# Redesigning a minibinder against ribosomal-protein-serine acetyltransferase

The target is ribosomal-protein-serine acetyltransferase from Lactobacillaceae.

Target sequence: MLSYVIDDDFKLALPRPRLDSAPLFAIIDQERDDIGRFLPWANGLKTEAEEAAFLRSVNDHFGREESVNLVLWYRDEPVGMISFNHFRPSDESGDIGYWLKQAVRGHGLMHRAVKAMCQIGFEEYGVNKVIIRAAVDNAASNAVAKKAGFHHDGTHRAGEKLADGFHDENEYSLLRSEWLQMNRKV

Starting binder: SLAERIRRALKELREKVARAREDMRRKEGARPKELEDAIKAIDGTDPSNPQEYQRVLAILYAFMAELLKEGYSSARPLLEAFKEALFGGV

A model of the two together, with the target as the first chain:
Amino acid sequence: MLSYVIDDDFKLALPRPRLDSAPLFAIIDQERDDIGRFLPWANGLKTEAEEAAFLRSVNDHFGREESVNLVLWYRDEPVGMISFNHFRPSDESGDIGYWLKQAVRGHGLMHRAVKAMCQIGFEEYGVNKVIIRAAVDNAASNAVAKKAGFHHDGTHRAGEKLADGFHDENEYSLLRSEWLQMNRKV
Amino acid sequence: SLAERIRRALKELREKVARAREDMRRKEGARPKELEDAIKAIDGTDPSNPQEYQRVLAILYAFMAELLKEGYSSARPLLEAFKEALFGGV
């Protein structure tokens, strides 16, 4: 398993399409309505084969440095995914997306995962900016961005099309300079 | 912009699905539900959301593979188009 270790019970790992598609699909299938509220693709994902095709594709894109898609492993179980969905050359940015199994929420996992993605983005991909976008009514995702120290850049009116229509969307960012300041030794 | 490239790709894929749907109706006398669902999925994809786009491509790639297994040879050009989009860069 190719992984980035966060702590003793938590790591991010490159997907293993043959092995990880079944347990990830099982979560999505059971929690489709919850995940699909803010990630519309979940409403249309109906088979393990569809998840496996996605996992193969993101590994291919990883090799071309077009995106980074990692499986969240908590206590030796896959519990979700976190990604840089796209690297934008014009402002040297990467935007973070994620989803997490409901049963493991409330343990600070996504806060720790976002911090790890910031380290990967700034140190390994040389980005200048990390972005989180969240529908204004996605309380959990907005809280993750704020807790991680991201700046609220603004709100895009009707910025995101979800299953029930258009939603306003907050945009948060963290600059490389701010990251270096947060990690400065005394 | 990435959103403009995705919008253009979605338009091209939609045209290919619509053409294959018409060909399948004329030549094979059938139009599987998967082609109607593919049009709806494409029309519902937000081109400003690259993760949504990639997910929809994976779903539609799997749909076209199933159509080929069921004997709809008109799905082969669609399978190749979705394969190229899914595994290629945007």

All structures and binding effects here are computed rather than measured.

## 1. Q51M and F63R

Both changes fall in binder helix 3. Q51 packs against target F54 and N85 and hydrogen-bonds to N69, S83 and N85, while F63 only grazes target E50. Introducing Q51M and F63R is predicted to raise binding.

M51 keeps the packing without the hydrogen bonds. R63 forms a salt bridge with target E50 and a hydrogen bond to the G44 backbone, and binder Q54 gains contact with target H61. Arginine plausibly suits an acidic neighbor better than phenylalanine does, though the changes are not separated. This variant becomes the running best.

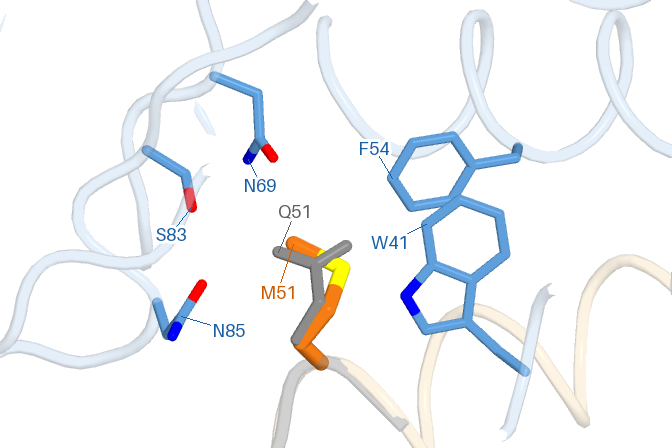
Q51M near target F54, N69, S83 and N85, with the old side chain gray, the new one orange and target residues blue. Here and below, any dashes link polar atoms that lie close in one sampled model; the text follows the consensus of the predictions, so the two can differ.

## 2. L2E and Q54R

Binder L2, in helix 1, rests on target H86. Q54, in helix 3, lies against target F54 and H61 and hydrogen-bonds to S57. In silico, the pair looks like a downgrade.

E2 still touches H86. R54 reaches target S67 but loses F54 and S57, so it may be too long for this spot. Neither change is kept.

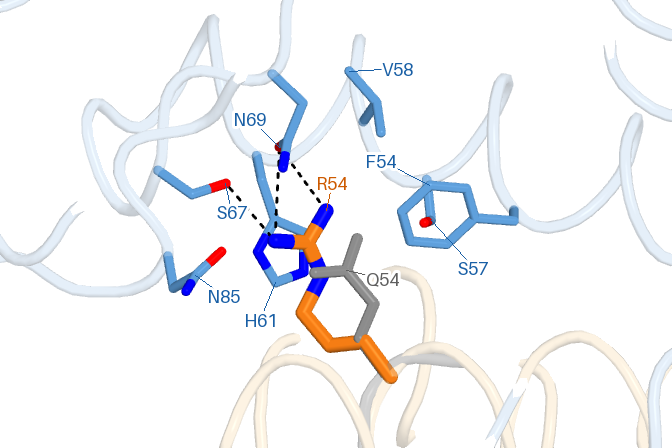
Q54R near target F54, S57, H61 and S67.

## 3. L2I, Q54E and L86Q

Consider L2I and Q54E, at the same positions, with L86Q. Binder L86, in helix 4, packs against target S57, and its backbone hydrogen-bonds to H61. Relative to the running best, predicted affinity is neither raised nor lowered.

I2 keeps target H86, and E54, similar in size to glutamine, keeps F54 while bonding to S57 and H61. Q86 makes little contact, and binder F87 loses its packing. Gains and losses may cancel, and the running best stays.

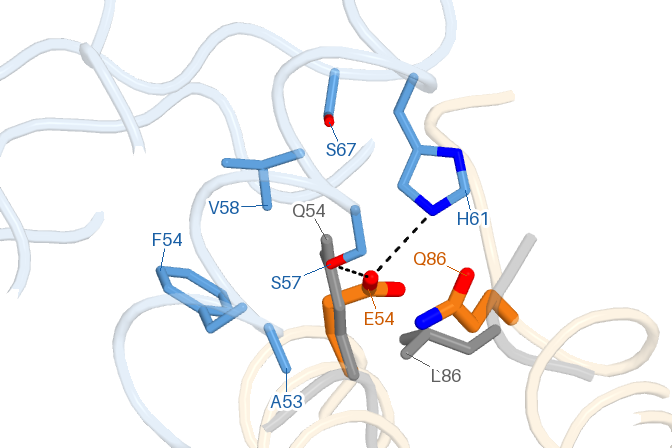
Q54E and L86Q near target F54, S57 and H61.

## 4. R55K and L86P

Binder R55, in helix 3, lies against target W41 and F54 and forms a salt bridge with E51. L86 meets target S57 and H61. Together, R55K and L86P are predicted to be strongly detrimental.

K55 preserves arginine's contacts, but P86 has no steady partner. Binder Q54 loses its bond to target S57 and F87 loses packing, although G89 gains a backbone bond to target H61. Proline may distort the end of helix 4. Both changes are dropped.

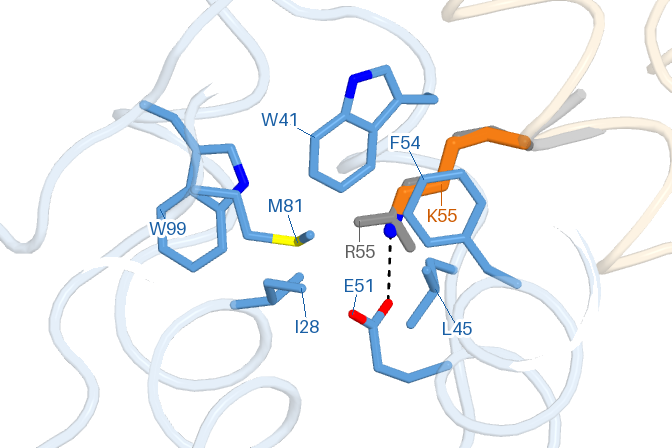
R55K near target W41, E51 and F54.

## 5. L2D and L86Y

These changes replace the binder leucines that touch target H86 and S57, respectively. Predicted affinity worsens sharply.

D2 hardly reaches H86. Y86 still meets S57 but loses the backbone bond to H61, and binder F87 leaves target R56 and S57. Target K46 pairs with binder D37 but also nears the like-charged K33. A short aspartate and a bulky tyrosine may both fit poorly, and neither is kept.

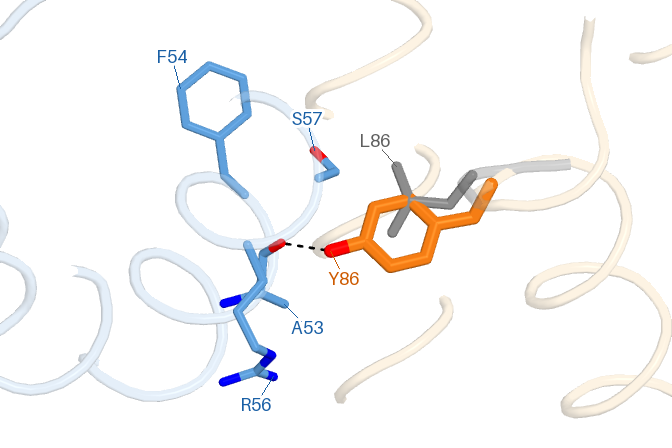
L86Y near target A53, R56 and S57.

## 6. D46H and R55Q

Binder D46 sits in a loop with no steady target contact, while R55 touches target W41, F54 and E51. Introducing D46H and R55Q is expected to lower binding greatly.

H46 just brushes target K161. Q55 retains the aromatic contacts but, being neutral, cannot form the salt bridge, a likely contributor to the loss. The variant is set aside.

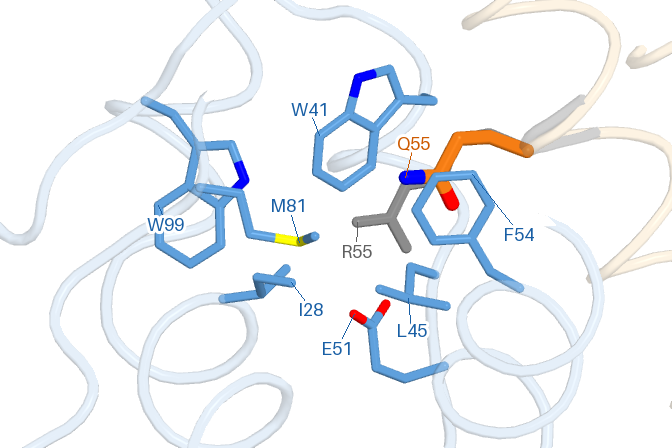
R55Q near target W41, E51 and F54.

## 7. E52Q and R55F

Binder E52, in helix 3, packs against target P40 and W41 and hydrogen-bonds to the W41 backbone. R55 shares W41 and pairs with target E51. The modelled result of changing both is a downgrade.

Q52 keeps only faint contact, and binder P50 leaves target H86. F55 nestles against target W41, L45 and F54, but this extra packing apparently cannot repay the lost polar bonds. The running best stands.

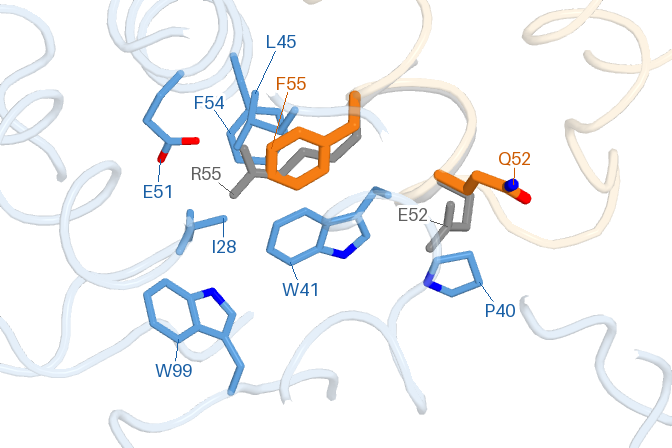
R55F and E52Q near target P40, W41, L45 and E51.

## 8. R55A and F87L

Consider R55A, which removes the side chain spanning target W41, F54 and E51, with F87L. Binder F87, in helix 4, lies across target R56, S57 and D60, and its backbone bonds to R64. Predicted affinity is greatly lowered.

The model cannot place this variant reliably, so its contacts are unknown. Shrinking two large interface residues probably removes too much support. Both changes are discarded.

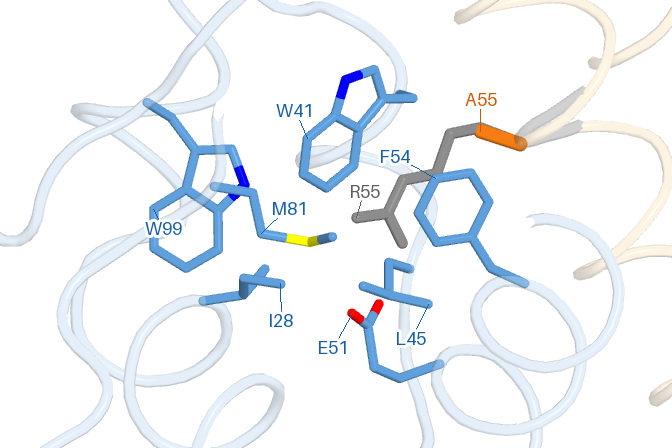
R55A overlaid on the earlier design's pose, near target W41, E51 and F54.

## 9. L2F, E52I and R55L

Binder L2 touches target H86, while E52 and R55 both meet target W41. Applied together, these hydrophobic replacements are predicted to be highly detrimental.

No trustworthy binding pose emerges. Isoleucine and leucine cannot supply the hydrogen bond and salt bridge of the residues they replace, which may be the cause. None of the changes is kept.

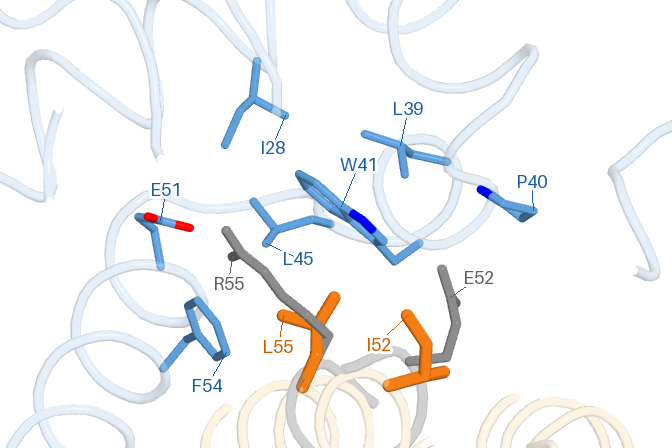
R55L and E52I near target P40, W41, E51 and F54.

## 10. R55L, A58G and R63F

In binder helix 3, R55 and R63 pair with target E51 and E50, respectively, and A58 sits against target A53 and F54. With all three changed, computed affinity falls steeply.

The pose is again uncertain. Both salt bridges become impossible, and glycine may loosen the helix, but these effects cannot be separated. The running best remains.

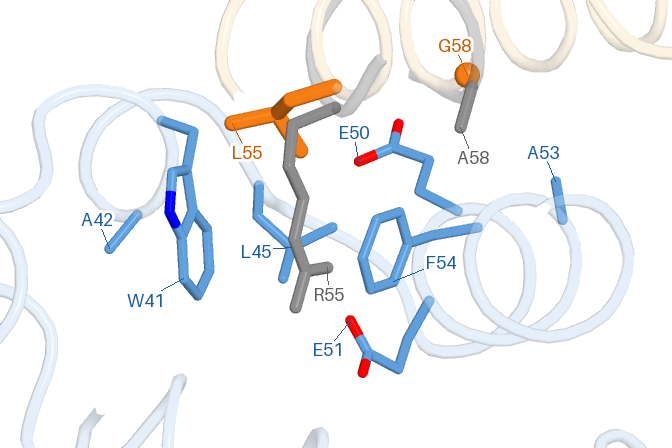
R55L and A58G overlaid on the earlier design's pose, near target E51, A53 and F54.

## 11. R55Q and F87Y

Binder R55 pairs with target E51, and F87 covers target R56, S57 and D60. Introducing R55Q and F87Y is predicted to weaken binding substantially.

Q55 again lacks the salt bridge, Y87 loses R56, and binder E52 lets go of target P40 and W41. Both R55Q variants fare badly, which suggests that the charge matters. This one is also dropped.

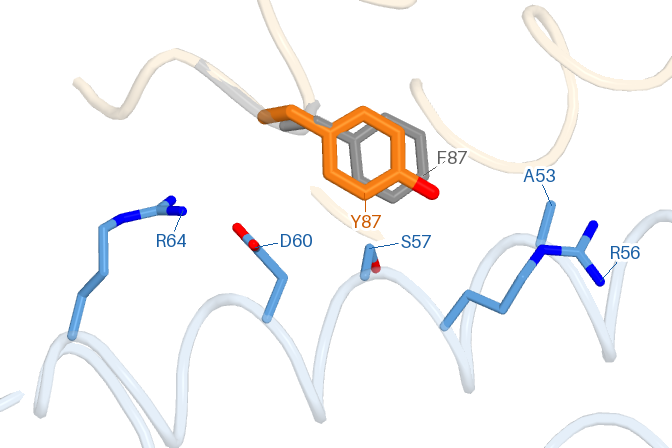
F87Y near target R56, S57, D60 and R64.

## 12. E52D, Q54E and Y61R

In binder helix 3, E52 holds target P40 and W41, Q54 meets target F54, S57 and H61, and Y61 skims target A53 and R56. In silico, this trio looks like a major downgrade.

The binder shifts. D52 scarcely reaches W41, R61 makes only light contact, and binder L86 loses its partners. E54 stays well engaged and was tolerated in variant 3, so the shorter D52 or the new R61 is more suspect. Nothing is carried forward.

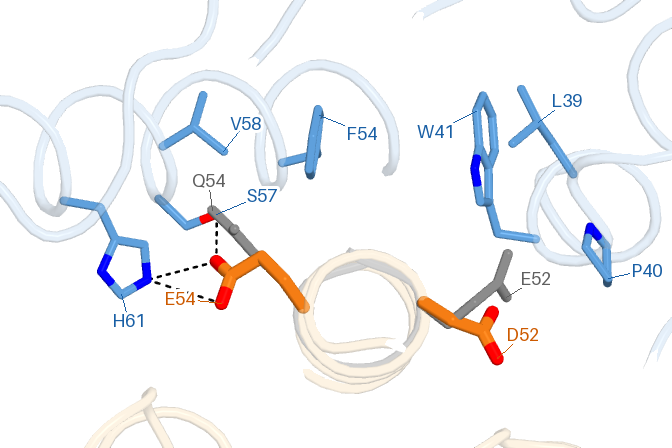
Q54E and E52D near target P40, W41, S57 and H61.

## 13. M51T and R63N

Consider M51T and R63N. Binder M51 packs against target F54 and N85, and R63 bonds to target E50 and G44. Relative to the running best, expected affinity is much lower.

T51 has only a hydrogen bond to N85, and N63 barely reaches E50. Binder E52 and Q54 also lose some packing. Both replacements seem too short, and neither is kept.

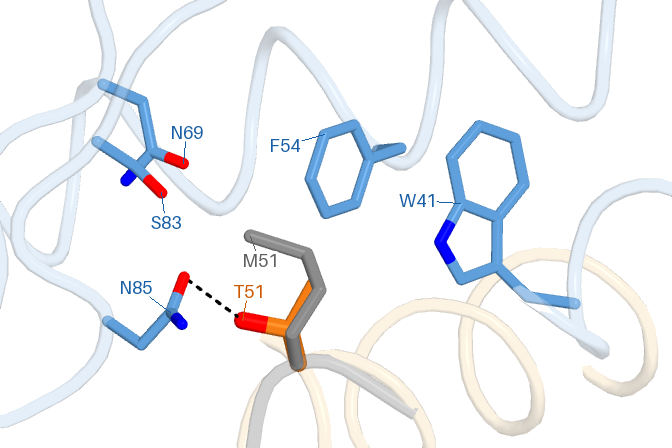
M51T near target F54 and N85.

## 14. S48R, E70K and S73K

Binder S48 lies in a loop, E70 in helix 3 and S73 in helix 4, and none touches the target steadily. Together, these changes are predicted to be beneficial.

R48 hydrogen-bonds to the backbone of target G159, and binder D46 now packs against target K161, while binder P50 leaves target H86. K70 and K73 make no steady contact. Reaching this target loop plausibly helps, though the added positive charge could also contribute. This variant becomes the running best.

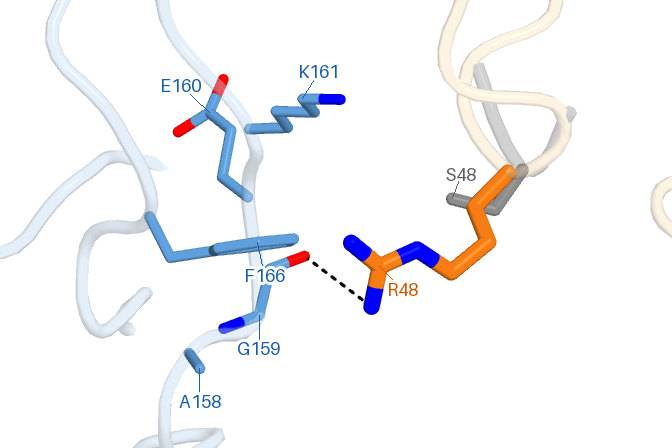
S48R near target G159, E160 and K161.

## 15. M51Q and K83R

Binder M51 rests on target F54 and N85, while K83, in helix 4, has no steady partner. With M51Q and K83R, predicted affinity is maintained.

Q51 trades F54 packing for hydrogen bonds to target N69, S83 and N85. R83 remains unengaged, and binder R63 loses its packing against target E50. Glutamine and methionine appear about equally suitable, hinting that F63R drove the gain in variant 1. The running best is unchanged.

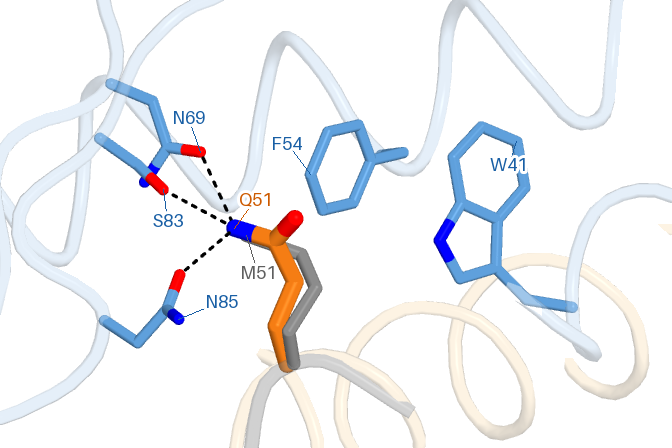
M51Q near target F54, N69, S83 and N85.

## The final design

Variant 14 is the best overall, carrying S48R, Q51M, F63R, E70K and S73K. It has a confidently modelled interface and is predicted to bind far better than the starting design.

Final binder: SLAERIRRALKELREKVARAREDMRRKEGARPKELEDAIKAIDGTDPRNPMEYQRVLAILYARMAELLKKGYKSARPLLEAFKEALFGGV

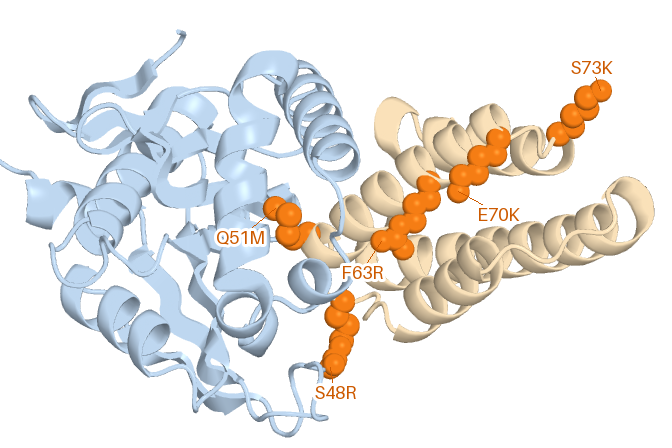
The final complex, with the target pale blue, the binder pale orange and side chains that differ from the start as orange spheres.

## What this target wants

The predictions favor a binder whose helix 3 combines packing with long, charged side chains: R55 against target W41, F54 and E51, R63 paired with target E50, and E52 reaching the target W41 backbone. Binder A58, I59 and A62 pack between these anchors. Binder position 51 accepts methionine or glutamine, and position 54 glutamine or perhaps glutamate.

At the edges, the models favor binder L86 and F87 along the target helix bearing S57, leucine or isoleucine at binder position 2 beside target H86, and R48 reaching target G159.

They argue against removing the charge at binder positions 55 and 63, shortening 51 or 52, and placing proline or tyrosine at 86. Since every variant combines changes, these preferences for single positions remain inferences.